# Single swaps in a minibinder against hexulose-6-phosphate isomerase

The target was hexulose-6-phosphate isomerase from an unclassified Symploca, possibly a single domain of it.

Target sequence: MSIWQMLEDEDHRTLQAIFEDPARSDIPWSKVKDLLESLGGLVKVHKDDTCVALGGEIAIFSRPRSRKRVRHHNLVNLRLLLRRSNCKDVD

Starting binder: MSEKEELIDAALKRFKALKAAGKLGKEAQKFMIPLLAQEDDASDEQFKELYNIFKRIANEEANQ

This is the structural model for those sequences.
Amino acid sequence: MSIWQMLEDEDHRTLQAIFEDPARSDIPWSKVKDLLESLGGLVKVHKDDTCVALGGEIAIFSRPRSRKRVRHHNLVNLRLLLRRSNCKDVD
Amino acid sequence: MSEKEELIDAALKRFKALKAAGKLGKEAQKFMIPLLAQEDDASDEQFKELYNIFKRIANEEANQ
């Protein structure tokens, strides 16, 4: 069973939104956190950093805790994390 | 701040510095996972041990 098949509809929408072209500026961090946890990731907030461990990969997203939407530079790094962790295939 | 939080803070600062310098390797990244995962379960001494392992690996990779 692939990780994609285990995701709720909202998480599928979030994953699709992350990879849209042109890059979106309206993706909420709350939805990204939900997606990452559904994929089996560890999400830890430390001060102004959101730290994610997913599939043996680590990404650190510099965001003030009040910032609700994913900024472009973090979106680029989020895409890299998801690609490196092979989020589409659990194997 | 607790000793575990201090060690996490130090590890994150080193991780970010090495990444910015282009010297962060894959093994150092993998050792961040135990630090992030073990906040509630590990003793302060176990956390320090994990941090020291991360630091050693990061230094070795940065010097390659």

All structures and binding effects described here were computed predictions, not laboratory measurements.

## Lys55Met

The Lys55Met mutant was predicted to bind better than the starting binder and became the baseline. Neither side chain at this helix 3 position made lasting contact with the target. Elsewhere, binder Met1 and Asp9 settled against target Lys47, and binder Glu39 gained a hydrogen bond to target His46, so any benefit was presumably indirect.

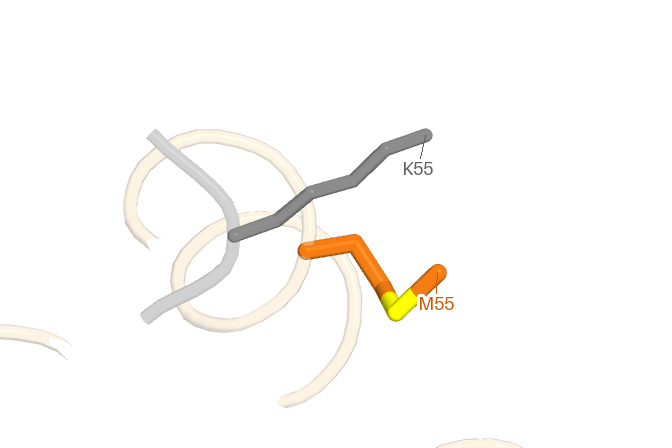
Lys55Met, with no target residue near enough to draw; close-ups show the old side chain gray, the new one orange and target residues blue. These views use one predicted model apiece and draw its polar contacts as dashes; the discussion ignores those that don't recur across predictions.

## Glu39Pro

Glu39Pro, in helix 2, was predicted to bind more weakly and was dropped. The hydrogen bond to target His46 disappeared, as did binder Asp40's salt bridge to target Lys44. Proline lacks a backbone amide hydrogen and may have distorted this stretch of helix.

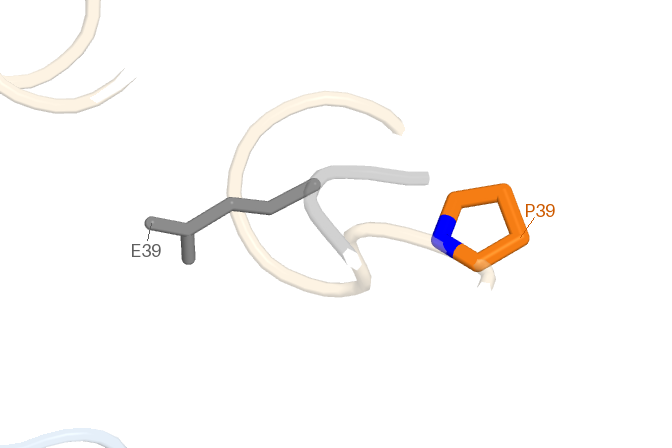
Glu39Pro, with the old binder superimposed on the new pose and no target residue in range.

## Leu36Pro

Leu36Pro was predicted to be severely damaging and was discarded. From helix 2, the leucine had grazed target Leu42, Lys44, His46, Cys51 and Ile58, whereas the mutant could not be placed reliably. A disrupted helix, lost hydrophobic surface or both could be responsible.

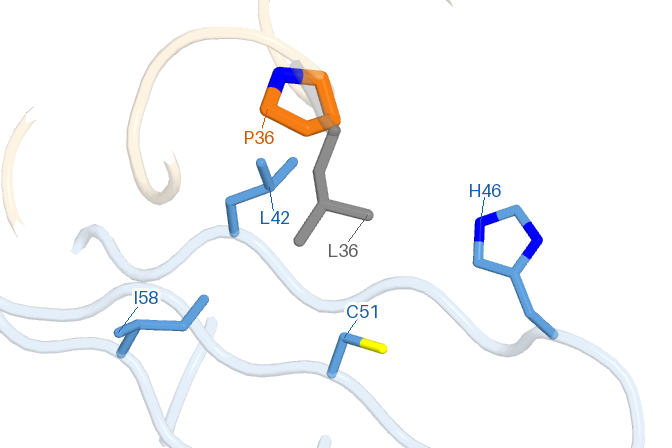
Leu36Pro superimposed on the earlier pose, beside target Leu42, His46, Cys51 and Ile58.

## Ile8Phe

With Ile8Phe, the binder was predicted to bind far more tightly, and the swap joined Lys55Met in the baseline. This helix 1 isoleucine had rested only on target His46, while phenylalanine also reached target Lys44 and Cys51. The broad ring probably covered the target's strand surface more fully. Next door, binder Asp9 gained a hydrogen bond to target His46, although binder Glu39 lost its own.

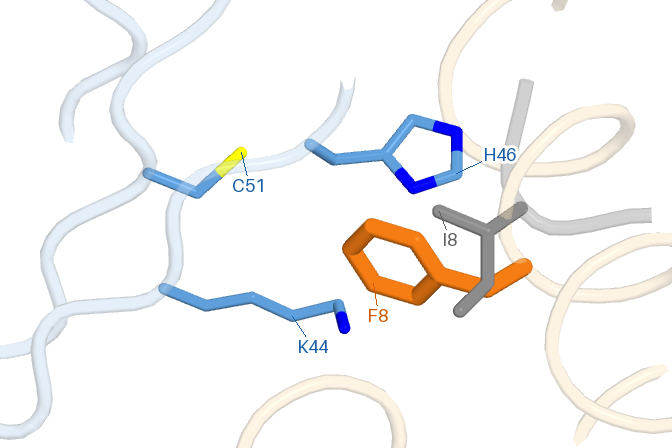
Ile8Phe with target Lys44, His46 and Cys51.

## Glu39Met

Glu39Met was predicted to bind far worse and was not kept. In the new baseline, the glutamate formed a salt bridge with target Lys44; with methionine, no dependable binding arrangement emerged. That left no new contacts to inspect, and this mutant alone could not separate losing glutamate from introducing methionine.

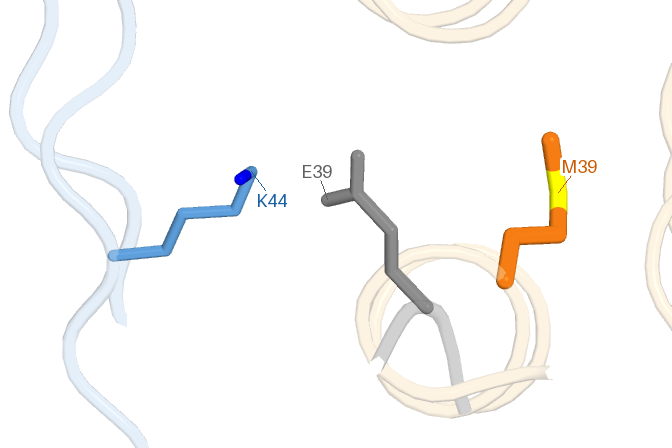
Glu39Met overlaid on the earlier pose, with target Lys44.

## Lys16Gly

The Lys16Gly mutant was predicted to bind much more weakly, so lysine stayed. It had lain against target Asp49 and formed a salt bridge with it, while glycine held no stable contact. Binder Phe8, Leu12 and Ile33 also lost some packing. The missing charge pair probably mattered, and glycine's flexibility may have loosened helix 1.

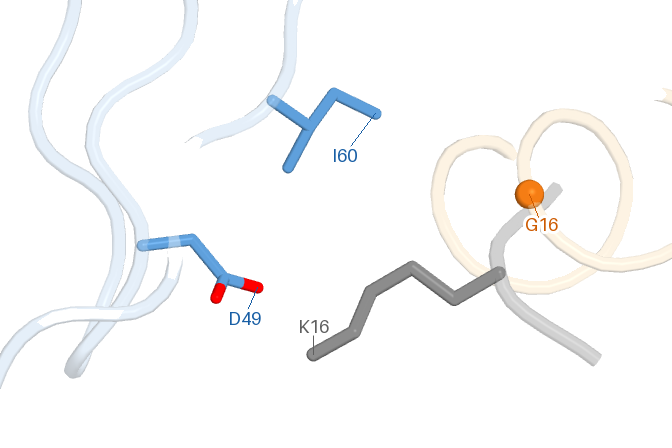
Lys16Gly with target Asp49 and Ile60.

## Phe8Asp

Phe8Asp was predicted to be highly damaging and was rejected. Without the ring that had covered target Lys44, His46 and Cys51, the binder's placement became uncertain. Aspartate is short and costly to remove from water, which likely made it a poor fit for this packing site.

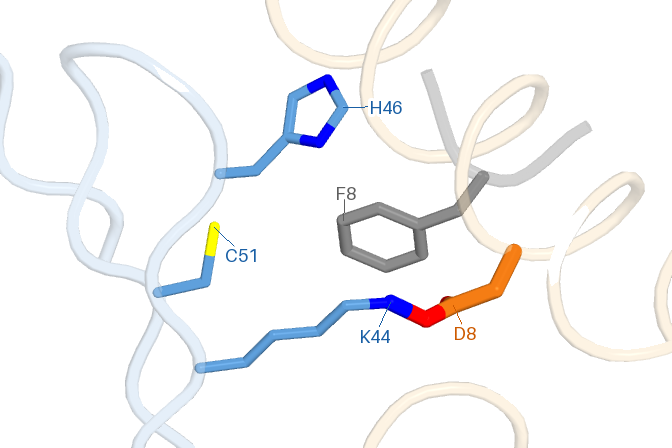
Phe8Asp with target Lys44, His46 and Cys51.

## Leu12Gly

Leu12Gly was predicted to bind far more weakly, leaving the baseline unchanged. This helix 1 leucine had spanned target His46, Asp49, Cys51 and Ile60, and the mutant had no trustworthy position on the target. Removing the side chain probably hollowed out the middle of the interface.

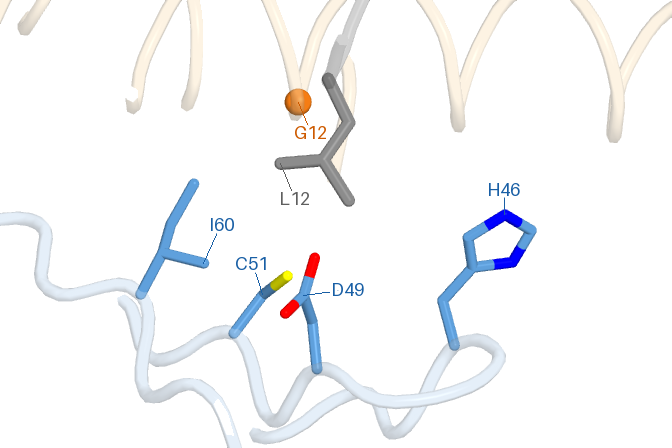
Leu12Gly with target His46, Asp49, Cys51 and Ile60.

## Leu12Lys

At the same position, Leu12Lys was predicted to bind worse and was set aside. Lysine made a hydrogen bond to target His46 and a salt bridge to target Asp49, but gave up leucine's contact with target Cys51 and Ile60. Binder Asp9 also lost its hydrogen bond. The new polar interactions apparently did not repay the lost hydrophobic packing.

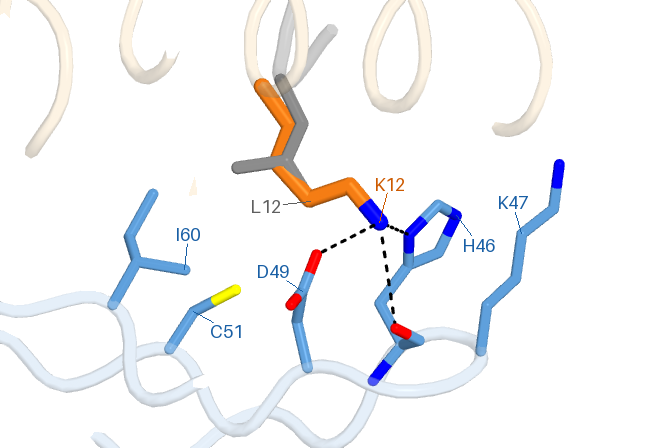
Leu12Lys with target His46, Lys47, Asp49, Cys51 and Ile60.

## Lys16Glu

The charge reversal Lys16Glu was predicted to bind much worse and was dropped. Glutamate touched target Ile60, but put a negative charge beside target Asp49, the lysine's former salt-bridge partner. Together with the glycine mutant, this suggested that positive charge was valuable here.

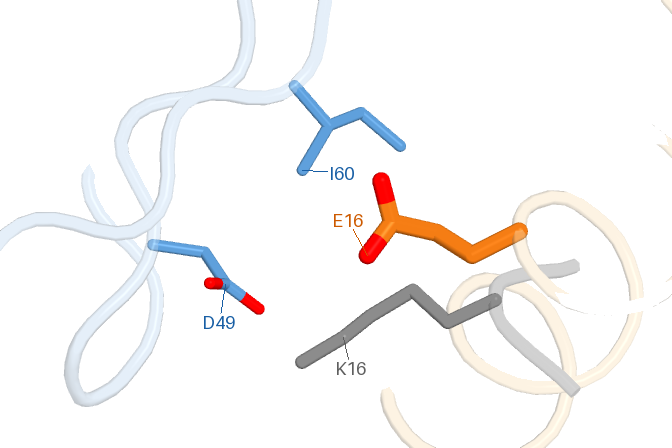
Lys16Glu with target Asp49 and Ile60.

## Ile33Leu

Ile33Leu, in helix 2, was predicted to be tolerated, with no clear gain, so isoleucine remained. It had sat against target Ala53, Gly56 and Ile58, whereas leucine only brushed target Leu42, Ala53 and Ile58. Binder Leu36 traded contact with target Ala53 for Ile58. Similar size and hydrophobicity probably let the interface adjust.

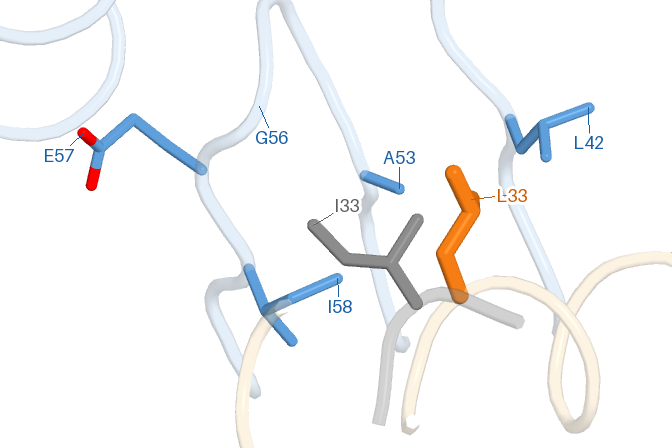
Ile33Leu with target Leu42, Ala53, Gly56, Glu57 and Ile58.

## Glu39Arg

Glu39Arg was predicted to bind about as well as the baseline and was not adopted. Arginine gave up the salt bridge and merely skimmed target Lys44, Val45 and His46. Binder Asp40 paired with target Lys44 instead, which may have compensated.

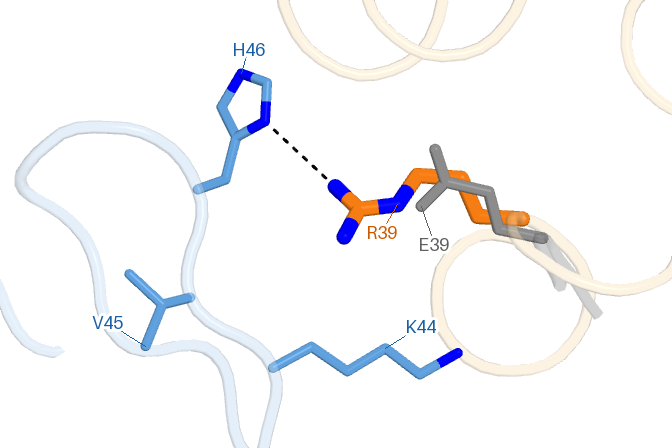
Glu39Arg with target Lys44, Val45 and His46.

## Glu5Arg

Early in helix 1, Glu5Arg was predicted to be damaging and was left out. Arginine leaned on target His46, which glutamate had hardly reached, but binder Asp9 and Leu12 lost their packing on that histidine. Despite added contacts from helix 2, the newcomer may have displaced more useful interactions.

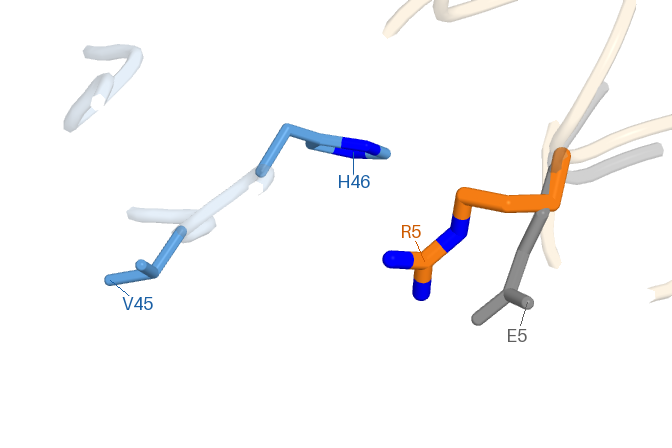
Glu5Arg with target Val45 and His46.

## Ala37Leu

The Ala37Leu mutant was predicted to bind more weakly, so helix 2 kept its alanine. Leucine turned a glancing touch on target Leu42 into full contact, while binder Phe8 lost target Cys51 and binder Leu36 shifted from target Ala53 to Ile58. The added bulk may have disturbed the fit nearby.

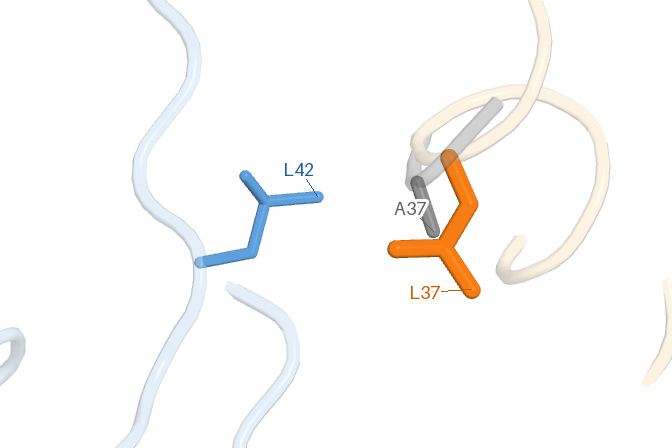
Ala37Leu with target Leu42.

## Glu39Ala

Glu39Ala was predicted to be tolerated, with little change, and the baseline stood. Alanine rested against target Lys44, and binder Asp40 again took over the salt bridge. Glutamate therefore seemed dispensable here, and the contacts left the large penalty for methionine unexplained.

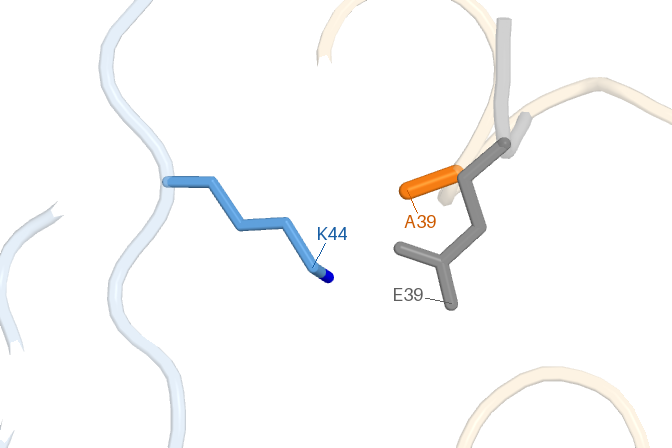
Glu39Ala with target Lys44.

## Pro34Met

Pro34Met was predicted to be advantageous and entered the baseline. Neither residue consistently touched the target, but binder Gln29 gained contact with target Ile58, and binder Ile33 with target Glu57. Removing a proline from helix 2 may have let neighbouring side chains sit more favourably.

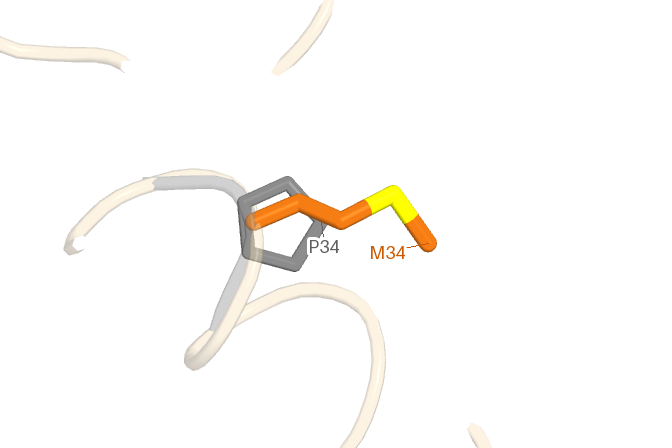
Pro34Met, with no target residue near enough to show.

## Ile33Phe

Ile33Phe was predicted to bind far worse and was discarded. The ring kept contact with target Ala53 and reached target Leu42, but abandoned target Gly56, Glu57 and Ile58. Binder Gln29 also lost target Ile58, although binder Lys19 gained a hydrogen bond to that residue's backbone. Since leucine had been tolerated, phenylalanine was probably too bulky for this spot.

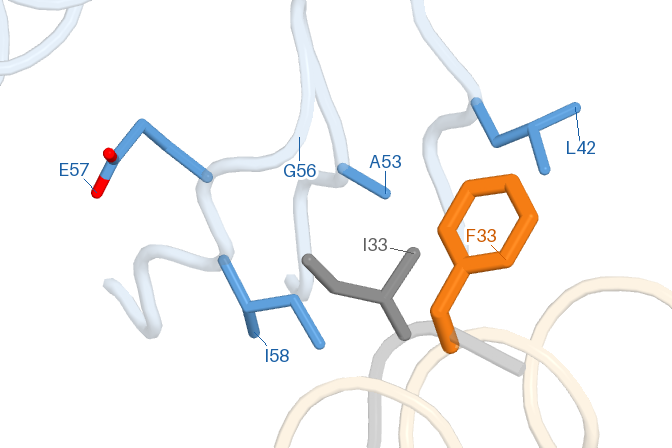
Ile33Phe with target Leu42, Ala53, Gly56, Glu57 and Ile58.

## Ile8Phe + Pro34Met + Lys55Met

The best design overall carried Ile8Phe + Pro34Met + Lys55Met. It was predicted to bind far more tightly than the starting binder, with a confidently modelled interface.

Final sequence: MSEKEELFDAALKRFKALKAAGKLGKEAQKFMIMLLAQEDDASDEQFKELYNIFMRIANEEANQ

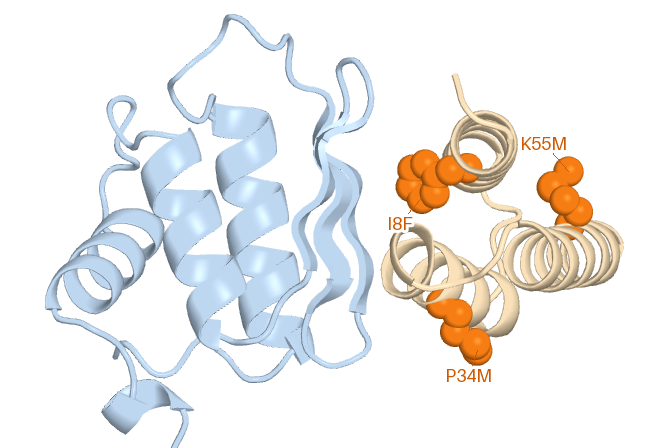
The whole final complex, with the target pale blue, the binder pale orange and the side chains from Ile8Phe + Pro34Met + Lys55Met as orange spheres.

## What this target wants from a binder

The predictions favoured hydrophobic side chains from helices 1 and 2 laid over the target's strands. On helix 1, that meant an aromatic ring at position 8 over target Lys44, His46 and Cys51, leucine at 12 reaching target Cys51 and Ile60, and a positive residue at 16 facing target Asp49. On helix 2, they favoured a medium aliphatic side chain at 33 near target Ala53 and Ile58, and leucine at 36, though only proline was compared with it. Away from the contact surface, methionine was preferred to the original residues at binder positions 34 and 55.

Binder Asp9 engaged target His46 and Lys47, and binder Phe15, Gln29 and Met32 covered target Ile58, but none of these was varied. Binder position 39 accepted glutamate, arginine or alanine, though not methionine.

The predictions argued against proline in helix 2, glycine at 12 or 16, aspartate at 8, lysine at 12 and negative charge at 16. They also disfavoured the larger side chains tried at 5, 33 and 37, each of which gained contacts while established ones were lost.